The site on this bacterial TRCF domain-containing protein posed a mixed chemical problem. Its largely helical surface was crowded with acidic side chains, which are costly to bury without partners, yet hydrophobic patches lay among them. All structures and binding effects described here were computed, not observed.

Target sequence: VQRDKSECLINLRVDAYIPETYIADGPGRIEAYKRIAAIQTPEDAADVLDELIDRYGDPPPSVSDLVNVSLARVQA

Starting antibody Fv: VH: EVQLVESGGGLVQPDGSLRLSCAVSGYSISSVNFFNWIRQTPGKGLEWVASVFLRDYPFYNPSVKGRITISRDGSKNTFYLQMNSLRAEDTAVYYCAKGGGPYTPDRLGVWGQGTLVTVSS VL: DIQLTQSPSSLSASVGDRVTITCRASKSVYHRNRNYLNWYQQKPGRAPKLLIYAASNLQSGVPSRFSGSGSGTDFTLTISSLQPEDFATYYCQQDVGLLLTFGQGTKVEIK

Here is the predicted structure of the unmutated complex.
């Protein structure tokens, strides 16, 4: 149930970030953060992930969690 | 090496229930952004059944009309497909498939070998 | 909801032939510089195997005789010189957004 997995767990948000090992370029990381912050729908989130995968490869869990947190905030 | 292994198929009566499992090895399901169940009926083509996007966003083919639930258990590194109110048309080989893994830039790059579900009339 | 129609439904060919299979989408699968159209090969009793992703990208380990082309609604899978192991059924599949659909398949048989 989604409520049992709710964002009440602060630890999930602390682990949501873009590491330099995934995107080494500072301007690139800033652009990725902006794209993720602009997510409004699950389709937007899929678009962002598809572009990240194409450019940088499979994201680590911290990036996937960042997308998930952004989407959850808008869907709430 | 990433492997997907389906299990839980078998013979079931109409209006019955069955839970399929997809065990993932060589890759953590916490890193799977696109996980999918696909089925194939004998003599017919491939049909998408359900997906989970990211951690908690399931999507279902309208044809399964709320009879099917996709879920996961991180401690067992396994995805599930719960199927209820089964009908003859649900008879198929069920595959799990994932994307977003190593060397798989699309959504269905890695497939299991399938498990057969037969709904007897 | 995007429907995919493959042509032909089946074909017979000889080893060495050039084989062309088409896939037509009811709506464009082009979005943000990517064509969300993939091709799979399936042999009897086996799971589908990804050949081509994003219309034209060859999946790792797939022989170079396979190629994909097209954009928008019209796509083609080409096998430049058919080999004995290429007799199989081929499917196109779209993944625009979060809903997935497959073409009905094209069976390639030995002549």
């Amino acid at each position: 149930v989604q409520r049992d997995k709710s964002e009440c767990l602060i630890n999930l948000r602390v682990d949501a970030y873009i590491p330099e090992t995934y995107i080494a370029d500072g301007p690139g990381r800033i652009e990725a953060y902006k794209r993720i912050a602009a997510i409004q729908t699950p389709e937007d989130a899929a678009d962002v992930l598809d572009e990240l995968i194409d450019r940088y490869g499979d994201p680590p869990p911290s990036v996937s969690d960042l997308v998930n947190v952004s989407l959850a905030r808008v869907q709430a | 090496e990433v492997q997907l292994v389906e299990s839980g198929g078998g013979l079931v009566q109409p209006d019955g229930s069955l839970r399929l499992s997809c065990a993932v090895s060589g890759y953590s399901i916490s890193s799977v952004n696109f996980f999918n169940w696909i089925r194939q009926t004998p003599g017919k083509g491939l049909e998408w059944v359900a997906s989970v996007f990211l951690r908690d966003y399931p999507f279902y083919n309208p044809s399964v009309k709320g009879r099917i639930t996709i879920s996961r258990d991180g401690s067992k590194n396994t995805f599930y497909l719960q199927m209820n109110s089964l009908r003859a048309e649900d008879t198929a080989v069920y595959y799990c498939a994932k994307g977003g893994g190593p060397y798989t830039p699309d959504r269905l790059g890695v497939w299991g070998q399938g498990t057969l579900v037969t709904v007897s009339s | 909801d995007i429907q995919l129609t493959q042509s032909p439904s089946s074909l017979s060919a000889s080893v060495g032939d050039r084989v062309t299979i088409t896939c037509r989408a009811s709506k464009s699968v082009y979005h943000r510089n990517r064509n969300y159209l993939n091709w799979y090969q399936q042999k009897p009793g086996r799971a589908p195997k990804l050949l081509i992703y994003a219309a034209s990208n060859l999946q790792s380990g797939v022989p170079s005789r396979f190629s994909g082309s097209g954009s928008g609604t019209d796509f083609t899978l080409t096998i430049s010189s058919l080999q004995p192991e290429d007799f199989a059924t081929y499917y196109c599949q779209q993944d625009v957004g979060l809903l997935l659909t497959f073409g009905q398949g094209t069976k390639v048989e030995i002549k």

Numbering runs sequentially along each chain. Binder residues are marked HC (heavy chain) or LC (light chain), and unmarked residues are the target's.

## Step 1

HC Arg55Ser + LC Leu98Trp replaced a salt-bridge partner of Asp65 and a leucine resting on Pro42. The variant was predicted to be a much weaker binder than the starting design, which remained the working design. No reliable pose emerged, so the lost charge pair and the bulky indole were only possible causes.

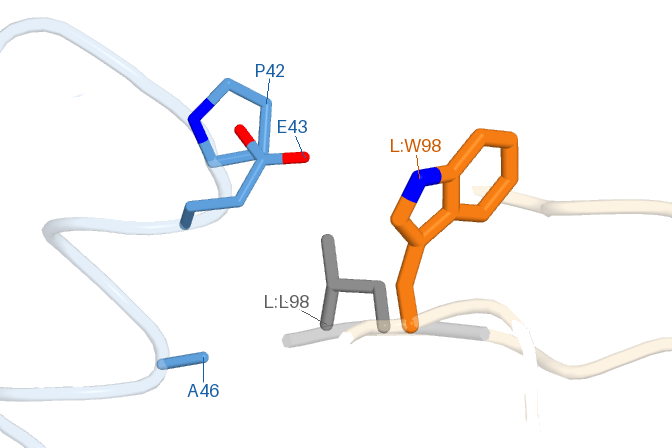
LC Leu98Trp overlaid on the earlier pose near Pro42, Glu43 and Ala46, with the old side chain gray, the new one orange and target residues blue. The close-ups each come from a single predicted structure, whose polar contacts are dashed; only those that persist from model to model count as bonds in the text.

## Step 2

HC Pro58Glu + HC Pro105Arg changed two prolines, the first without a steady contact and the second lying against Ile53. The pair was predicted to enhance affinity and was carried forward. HC Arg105 packed against Ala46 and Asp50, while HC Glu58 made no lasting contact and HC Arg107 lost its salt bridge to Asp50. Arginine plausibly suited the acidic helix, although neither mutation was tested alone.

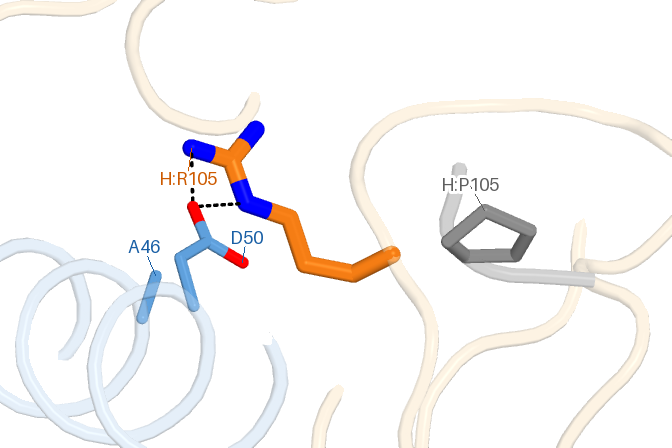
HC Pro105Arg beside Ala46 and Asp50, with the old binder overlaid on the new pose.

## Step 3

HC Phe53Tyr + HC Tyr57Phe altered one ring touching Pro42, Ala45, Ala46 and Leu49, and another touching Leu71. The variant was expected to bind more weakly than the working design and was dropped. The pose shifted: HC Tyr53 only grazed Leu49, and HC Arg55 lost Asp65, though HC Phe57 kept Leu71. The nonpolar patch may have had no place for an added hydroxyl.

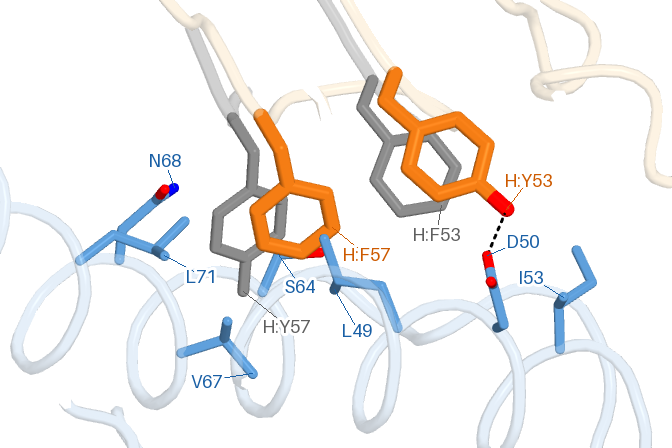
HC Phe53Tyr + HC Tyr57Phe near Leu49, Val67 and Leu71, with the old binder overlaid on the new pose.

## Step 4

HC Phe59Ile + HC Thr104Ile replaced a ring on Pro42 and a threonine that skimmed Ile53. The modelled interface became stronger, making this the working design. HC Ile59 had no steady contact, but HC Ile104 packed against Ala46, Leu49, Asp50 and Ile53, and its backbone hydrogen-bonded to Asp50. Better coverage of the helix's hydrophobic face probably outweighed the lost ring contact.

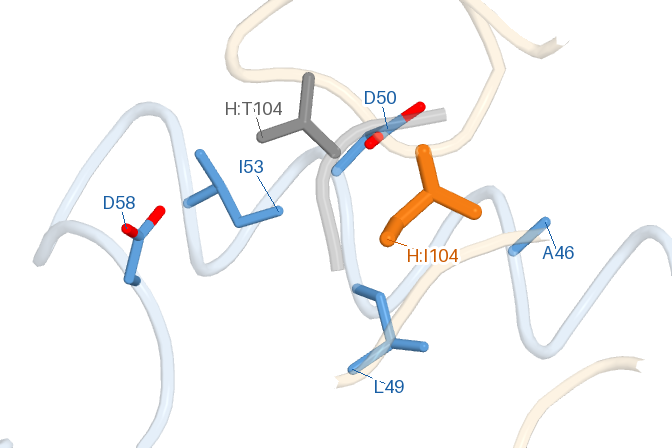
HC Thr104Ile among Ala46, Leu49, Asp50 and Ile53.

## Step 5

HC Val32Tyr + LC Leu98Phe enlarged residues that touched Leu49 and Ser64, and Pro42 and Glu43, respectively. The computed interface was less stable, and the pair was set aside. HC Tyr32 kept Ser64 and hydrogen-bonded to Asp65 but left Leu49. LC Phe98 added Ala46 and a backbone hydrogen bond to Glu43. These mostly added contacts did not explain the decline.

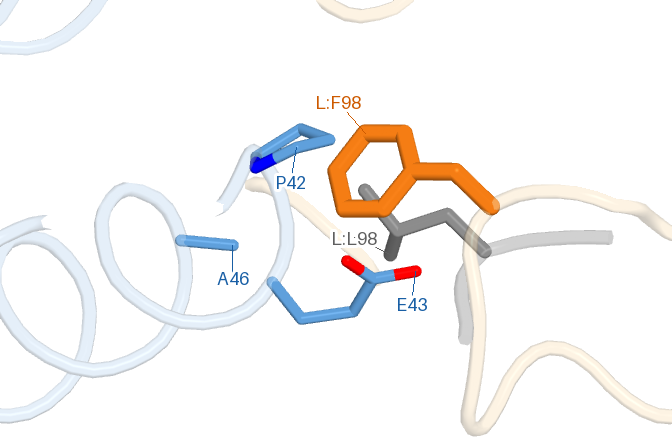
LC Leu98Phe beside Pro42, Glu43 and Ala46.

## Step 6

HC Val32Tyr + HC Arg107Tyr changed the valine on Leu49 and Ser64 again, along with an arginine that now lacked a steady contact. The prediction was a worse binder, so the working design stood. HC Tyr32 reached Ile53, Asp58 and Pro59 and hydrogen-bonded to Asp58, while HC Tyr107 found no partner. Removing positive charge near an acidic surface may have carried a cost even without direct contact.

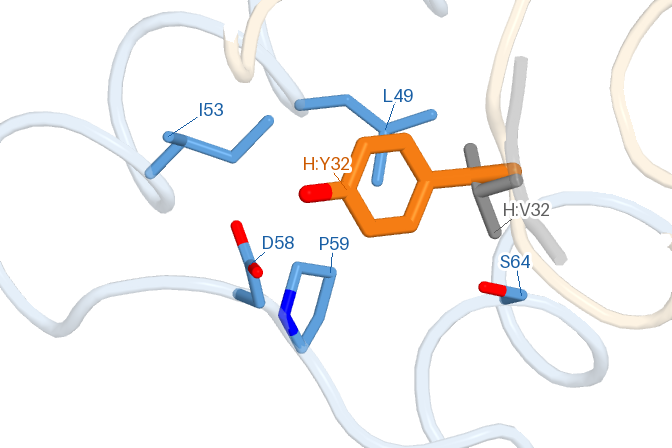
HC Val32Tyr near Leu49, Ile53, Asp58, Pro59 and Ser64.

## Step 7

HC Val32Tyr + HC Asp56Asn paired the same valine mutation with a change to an aspartate that brushed Asn68. The variant was predicted to be a stronger binder and became the working design. HC Tyr32 packed against Ile53, Asp58, Pro59 and Ser64 and hydrogen-bonded to Asp58, although HC Ile104 lost Ile53. HC Asn56 hydrogen-bonded to Glu7, where a neutral amide probably suited better than another carboxylate. Given steps 5 and 6, the tyrosine could not take the credit alone.

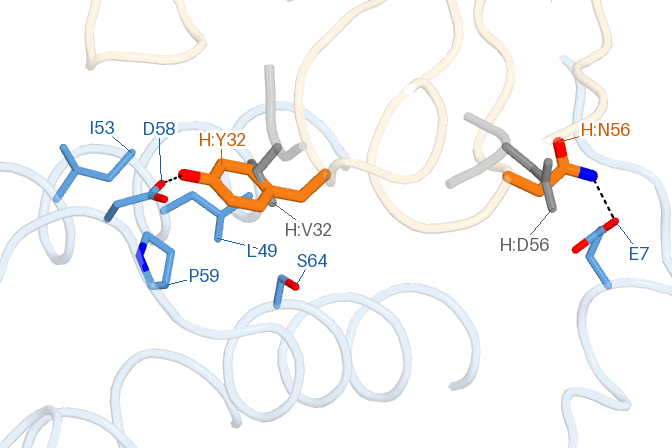
HC Val32Tyr + HC Asp56Asn with Glu7, Ile53, Asp58, Pro59 and Ser64.

## Step 8

LC Asn33Gly + LC Leu98Phe changed an asparagine with no stable contact and the leucine on Pro42 and Glu43. The pair was predicted to reduce affinity sharply and was discarded. LC Gly33 made no steady contact and LC Phe98 added Ala46, but HC Tyr32 lost Ile53 and HC Arg105 lost Asp50. A larger ring or a looser loop may have unsettled the heavy chain's fit.

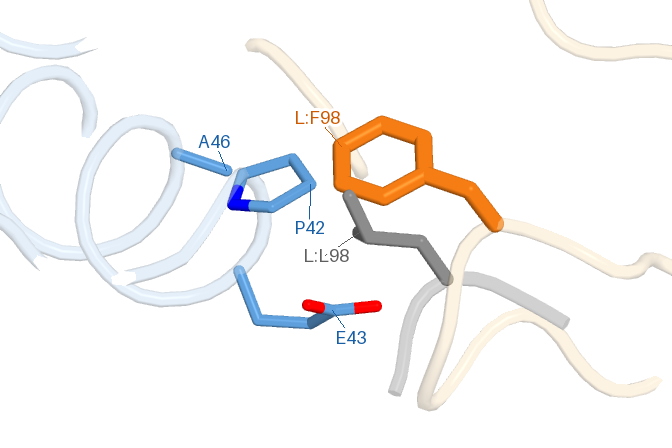
LC Leu98Phe against Pro42, Glu43 and Ala46.

## Step 9

HC Arg107Tyr + LC Gly97Ser replaced the unpaired arginine and a glycine whose backbone hydrogen-bonded to Glu43. The variant was expected to bind less tightly and was not kept. HC Tyr107 again found no partner, LC Ser97 scarcely reached Glu43, and HC Arg105 stopped packing against Asp50. Glycine may have allowed a close backbone approach that serine hindered.

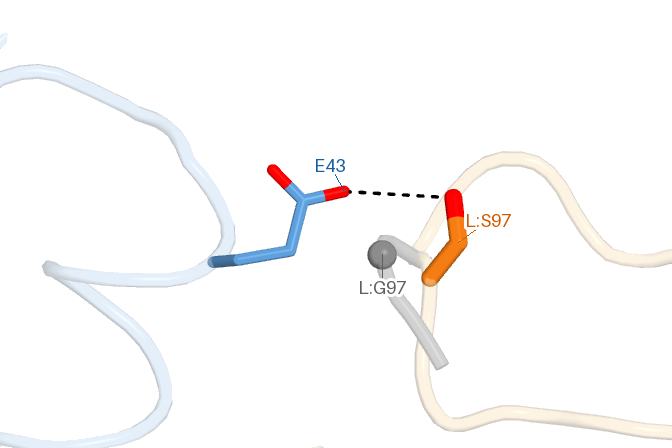
LC Gly97Ser beside Glu43.

## Step 10

LC Gly97Ser + LC Leu99Pro changed the glycine bonded to Glu43 and a leucine without a steady target contact. The modelled interface became much weaker, leaving the working design unchanged. LC Ser97 lost the hydrogen bond, LC Pro99 made no lasting contact, and LC Leu98 between them lost Glu43. Proline's constrained backbone may have further distorted this loop.

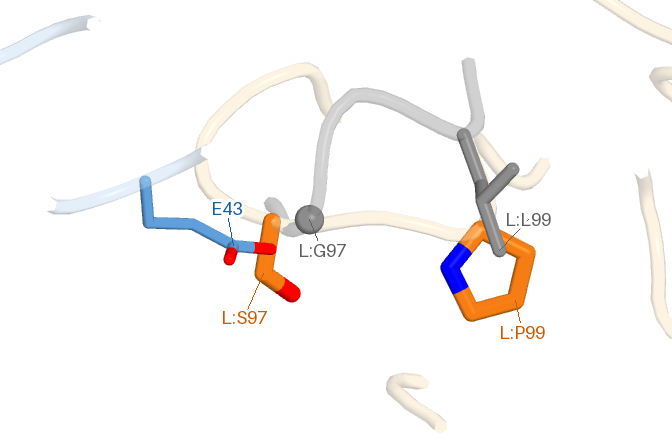
LC Gly97Ser + LC Leu99Pro near Glu43.

## Step 11

HC Arg107Tyr + LC Leu98Phe revisited the unpaired arginine and the leucine on Pro42 and Glu43. The computed interface was far less stable, and the pair was dropped. HC Tyr107 stayed unengaged, while LC Phe98 gained Ala46 and a backbone hydrogen bond to Glu43. HC Tyr32, however, lost Ile53 and its bond to Asp58, and HC Arg105 lost its backbone bond to Asp50. Local gains apparently came at the expense of contacts elsewhere.

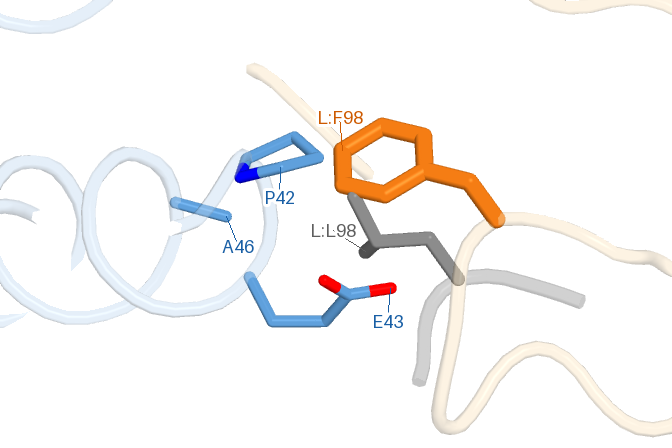
LC Leu98Phe with Pro42, Glu43 and Ala46.

## Step 12

LC Gly97Ser + LC Leu98Phe changed adjacent residues that touched Glu43, the leucine also covering Pro42. The prediction was a much worse binder, and neither mutation was kept. LC Ser97 only grazed Glu43, while LC Phe98 bonded to it through the backbone and reached Ala46. LC Arg32 lost its salt bridge to Asp47, and HC Arg105 its packing against Asp50. Extra bulk here plausibly disturbed both arginines.

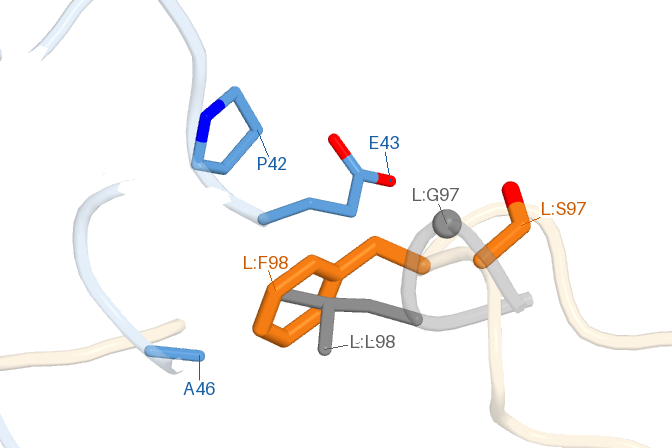
LC Gly97Ser + LC Leu98Phe beside Pro42, Glu43 and Ala46.

## Step 13

HC Tyr32Arg + HC Tyr103Phe replaced two tyrosines. The first touched Ile53, Pro59 and Ser64 and hydrogen-bonded to Asp58; the second touched Asp50 and Ile53 and hydrogen-bonded to Asp54. The variant was predicted to be a far weaker binder and was set aside. In a shifted pose, HC Arg32 kept Ile53 and formed a salt bridge with Asp58 but left Pro59 and Ser64. HC Phe103 kept its packing without the hydrogen bond. One new charge pair seemingly could not offset those losses.

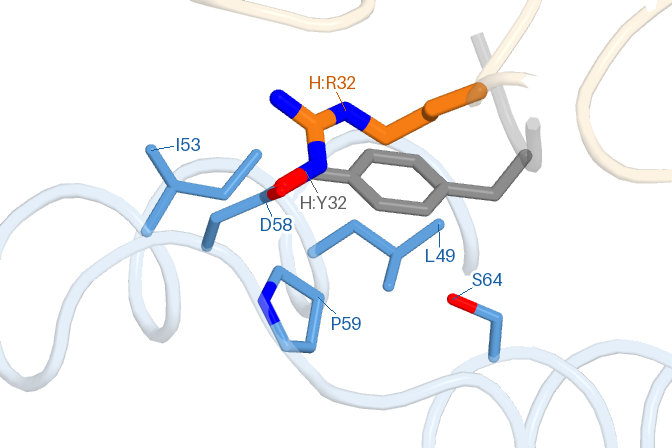
HC Tyr32Arg near Ile53, Asp58, Pro59 and Ser64.

## Step 14

HC Phe53Ile + HC Arg105Glu changed the ring on Pro42 and Ala46 and an arginine that by now formed salt bridges with Glu43 and Asp47 and also touched Ala46 and Asp50. The pair was predicted to reduce affinity greatly and was discarded. No dependable pose was found. Repulsion of glutamate by the acidic cluster was a likely cause, though losing the ring may have contributed.

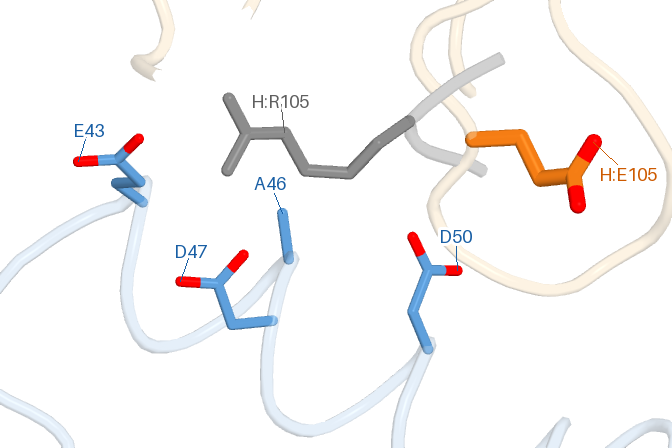
HC Arg105Glu overlaid on the earlier pose among Glu43, Ala46, Asp47 and Asp50.

## Step 15

HC Tyr32Asp + HC Asn56Arg replaced the hydrogen-bond partners of Asp58 and Glu7, respectively. The variant was expected to bind much more weakly, and the working design stood. The complex could not be modelled with confidence. Aspartate would have sacrificed ring packing and put like charge near Asp58, while the arginine's effect remained unclear.

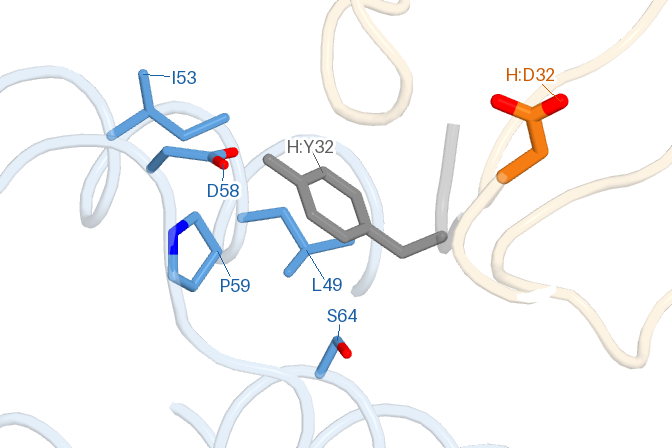
HC Tyr32Asp overlaid on the earlier pose near Ile53, Asp58, Pro59 and Ser64.

## Step 16

HC Leu54Asn + HC Pro102Trp changed a leucine on Val67 and Asn68 and a proline that skimmed Ile53. The modelled interface became far weaker, and the pair was not kept. HC Asn54 touched Leu49 and hydrogen-bonded to Ser64 and Asn68 but left Val67, while HC Trp102 still only skimmed Ile53. HC Phe53 lost Pro42, and HC Tyr57 lost its hydrogen bond to Gln75. The new polar bonds probably compensated poorly for lost hydrophobic packing.

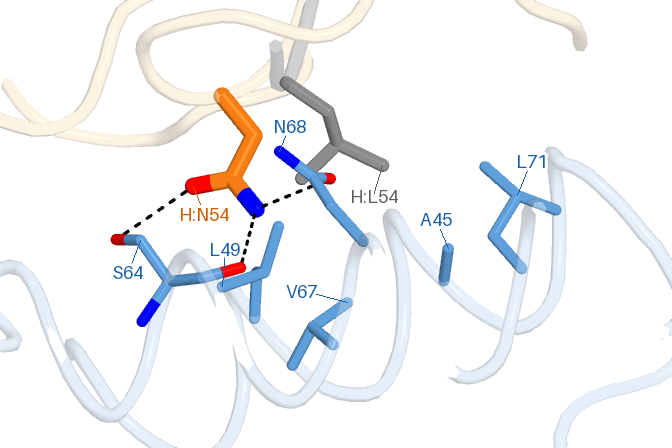
HC Leu54Asn among Leu49, Ser64, Val67 and Asn68.

## Step 17

HC Ile59Val + HC Tyr103Phe trimmed an isoleucine with no steady contact and the tyrosine that touched Asp50 and Ile53 and bonded to Asp54. The computed interface was much less stable, and the pair was dropped. HC Val59 stayed unengaged, HC Phe103 only brushed Asp50 and Ile53, and HC Tyr32 and HC Arg105 lost hydrogen bonds to Asp58 and Asp50, respectively. Together with step 13, this suggested that the hydroxyl helped anchor the pose.

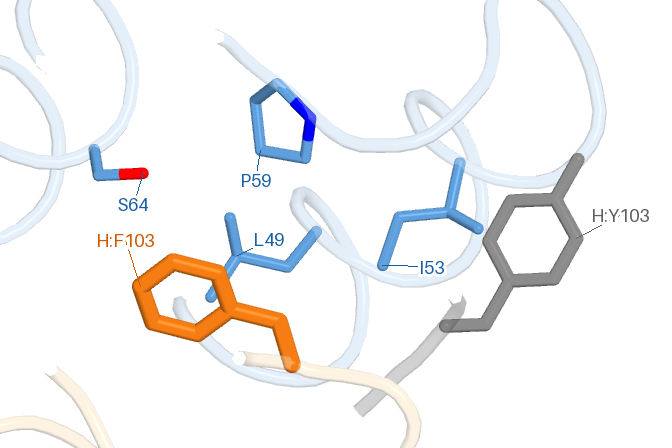
HC Tyr103Phe near Leu49, Ile53, Pro59 and Ser64, with the old binder overlaid on the new pose.

## The final design and the target's preferences

The best design came from step 7 and was predicted to bind far better than the start, with a confidently modelled interface. It carried HC Val32Tyr + HC Asp56Asn + HC Pro58Glu + HC Phe59Ile + HC Thr104Ile + HC Pro105Arg, and the original light chain.

Final sequence: VH: EVQLVESGGGLVQPDGSLRLSCAVSGYSISSYNFFNWIRQTPGKGLEWVASVFLRNYEIYNPSVKGRITISRDGSKNTFYLQMNSLRAEDTAVYYCAKGGGPYIRDRLGVWGQGTLVTVSS VL: DIQLTQSPSSLSASVGDRVTITCRASKSVYHRNRNYLNWYQQKPGRAPKLLIYAASNLQSGVPSRFSGSGSGTDFTLTISSLQPEDFATYYCQQDVGLLLTFGQGTKVEIK

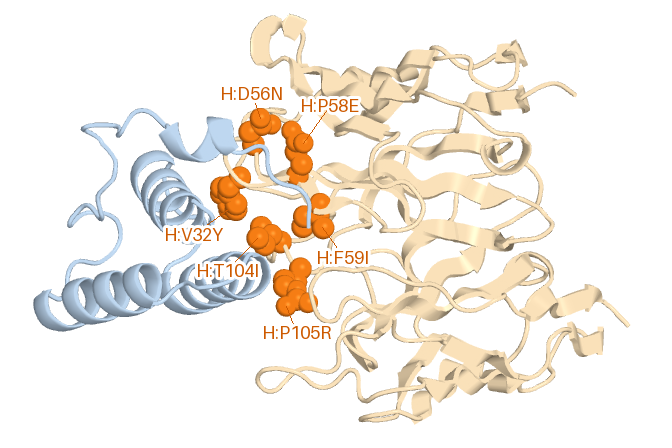
The final complex, with the target pale blue, the binder pale orange and side chains that differ from the start shown as orange spheres.

Because mutations came in pairs, preferences at single positions remained inferences. The predictions favored arginines facing the acids: HC Arg105 at Glu43 and Asp47, LC Arg32 at Asp44, Asp47 and Glu51, and HC Arg55 at Asp65. They favored nonpolar side chains on the hydrophobic patches, with HC Phe53 on Pro42 and Ala46, HC Ile104 on Ala46 and Leu49, and HC Leu54 on Val67. HC Tyr32, HC Tyr103 and HC Tyr57 combined ring packing with hydrogen bonds to Asp58, Asp54 and Gln75, respectively, and neutral HC Asn56 suited Glu7.

The predictions disfavored variants that placed carboxylates against the acids, made HC Phe53 or HC Leu54 more polar, removed the HC Tyr103 hydroxyl or enlarged LC Gly97 or LC Leu98. Every variant replacing HC Arg107 also fared worse, despite its lack of steady contact. Above all, the predictions favored preserving the heavy chain's hold around Asp50 and Ile53 over adding contacts elsewhere.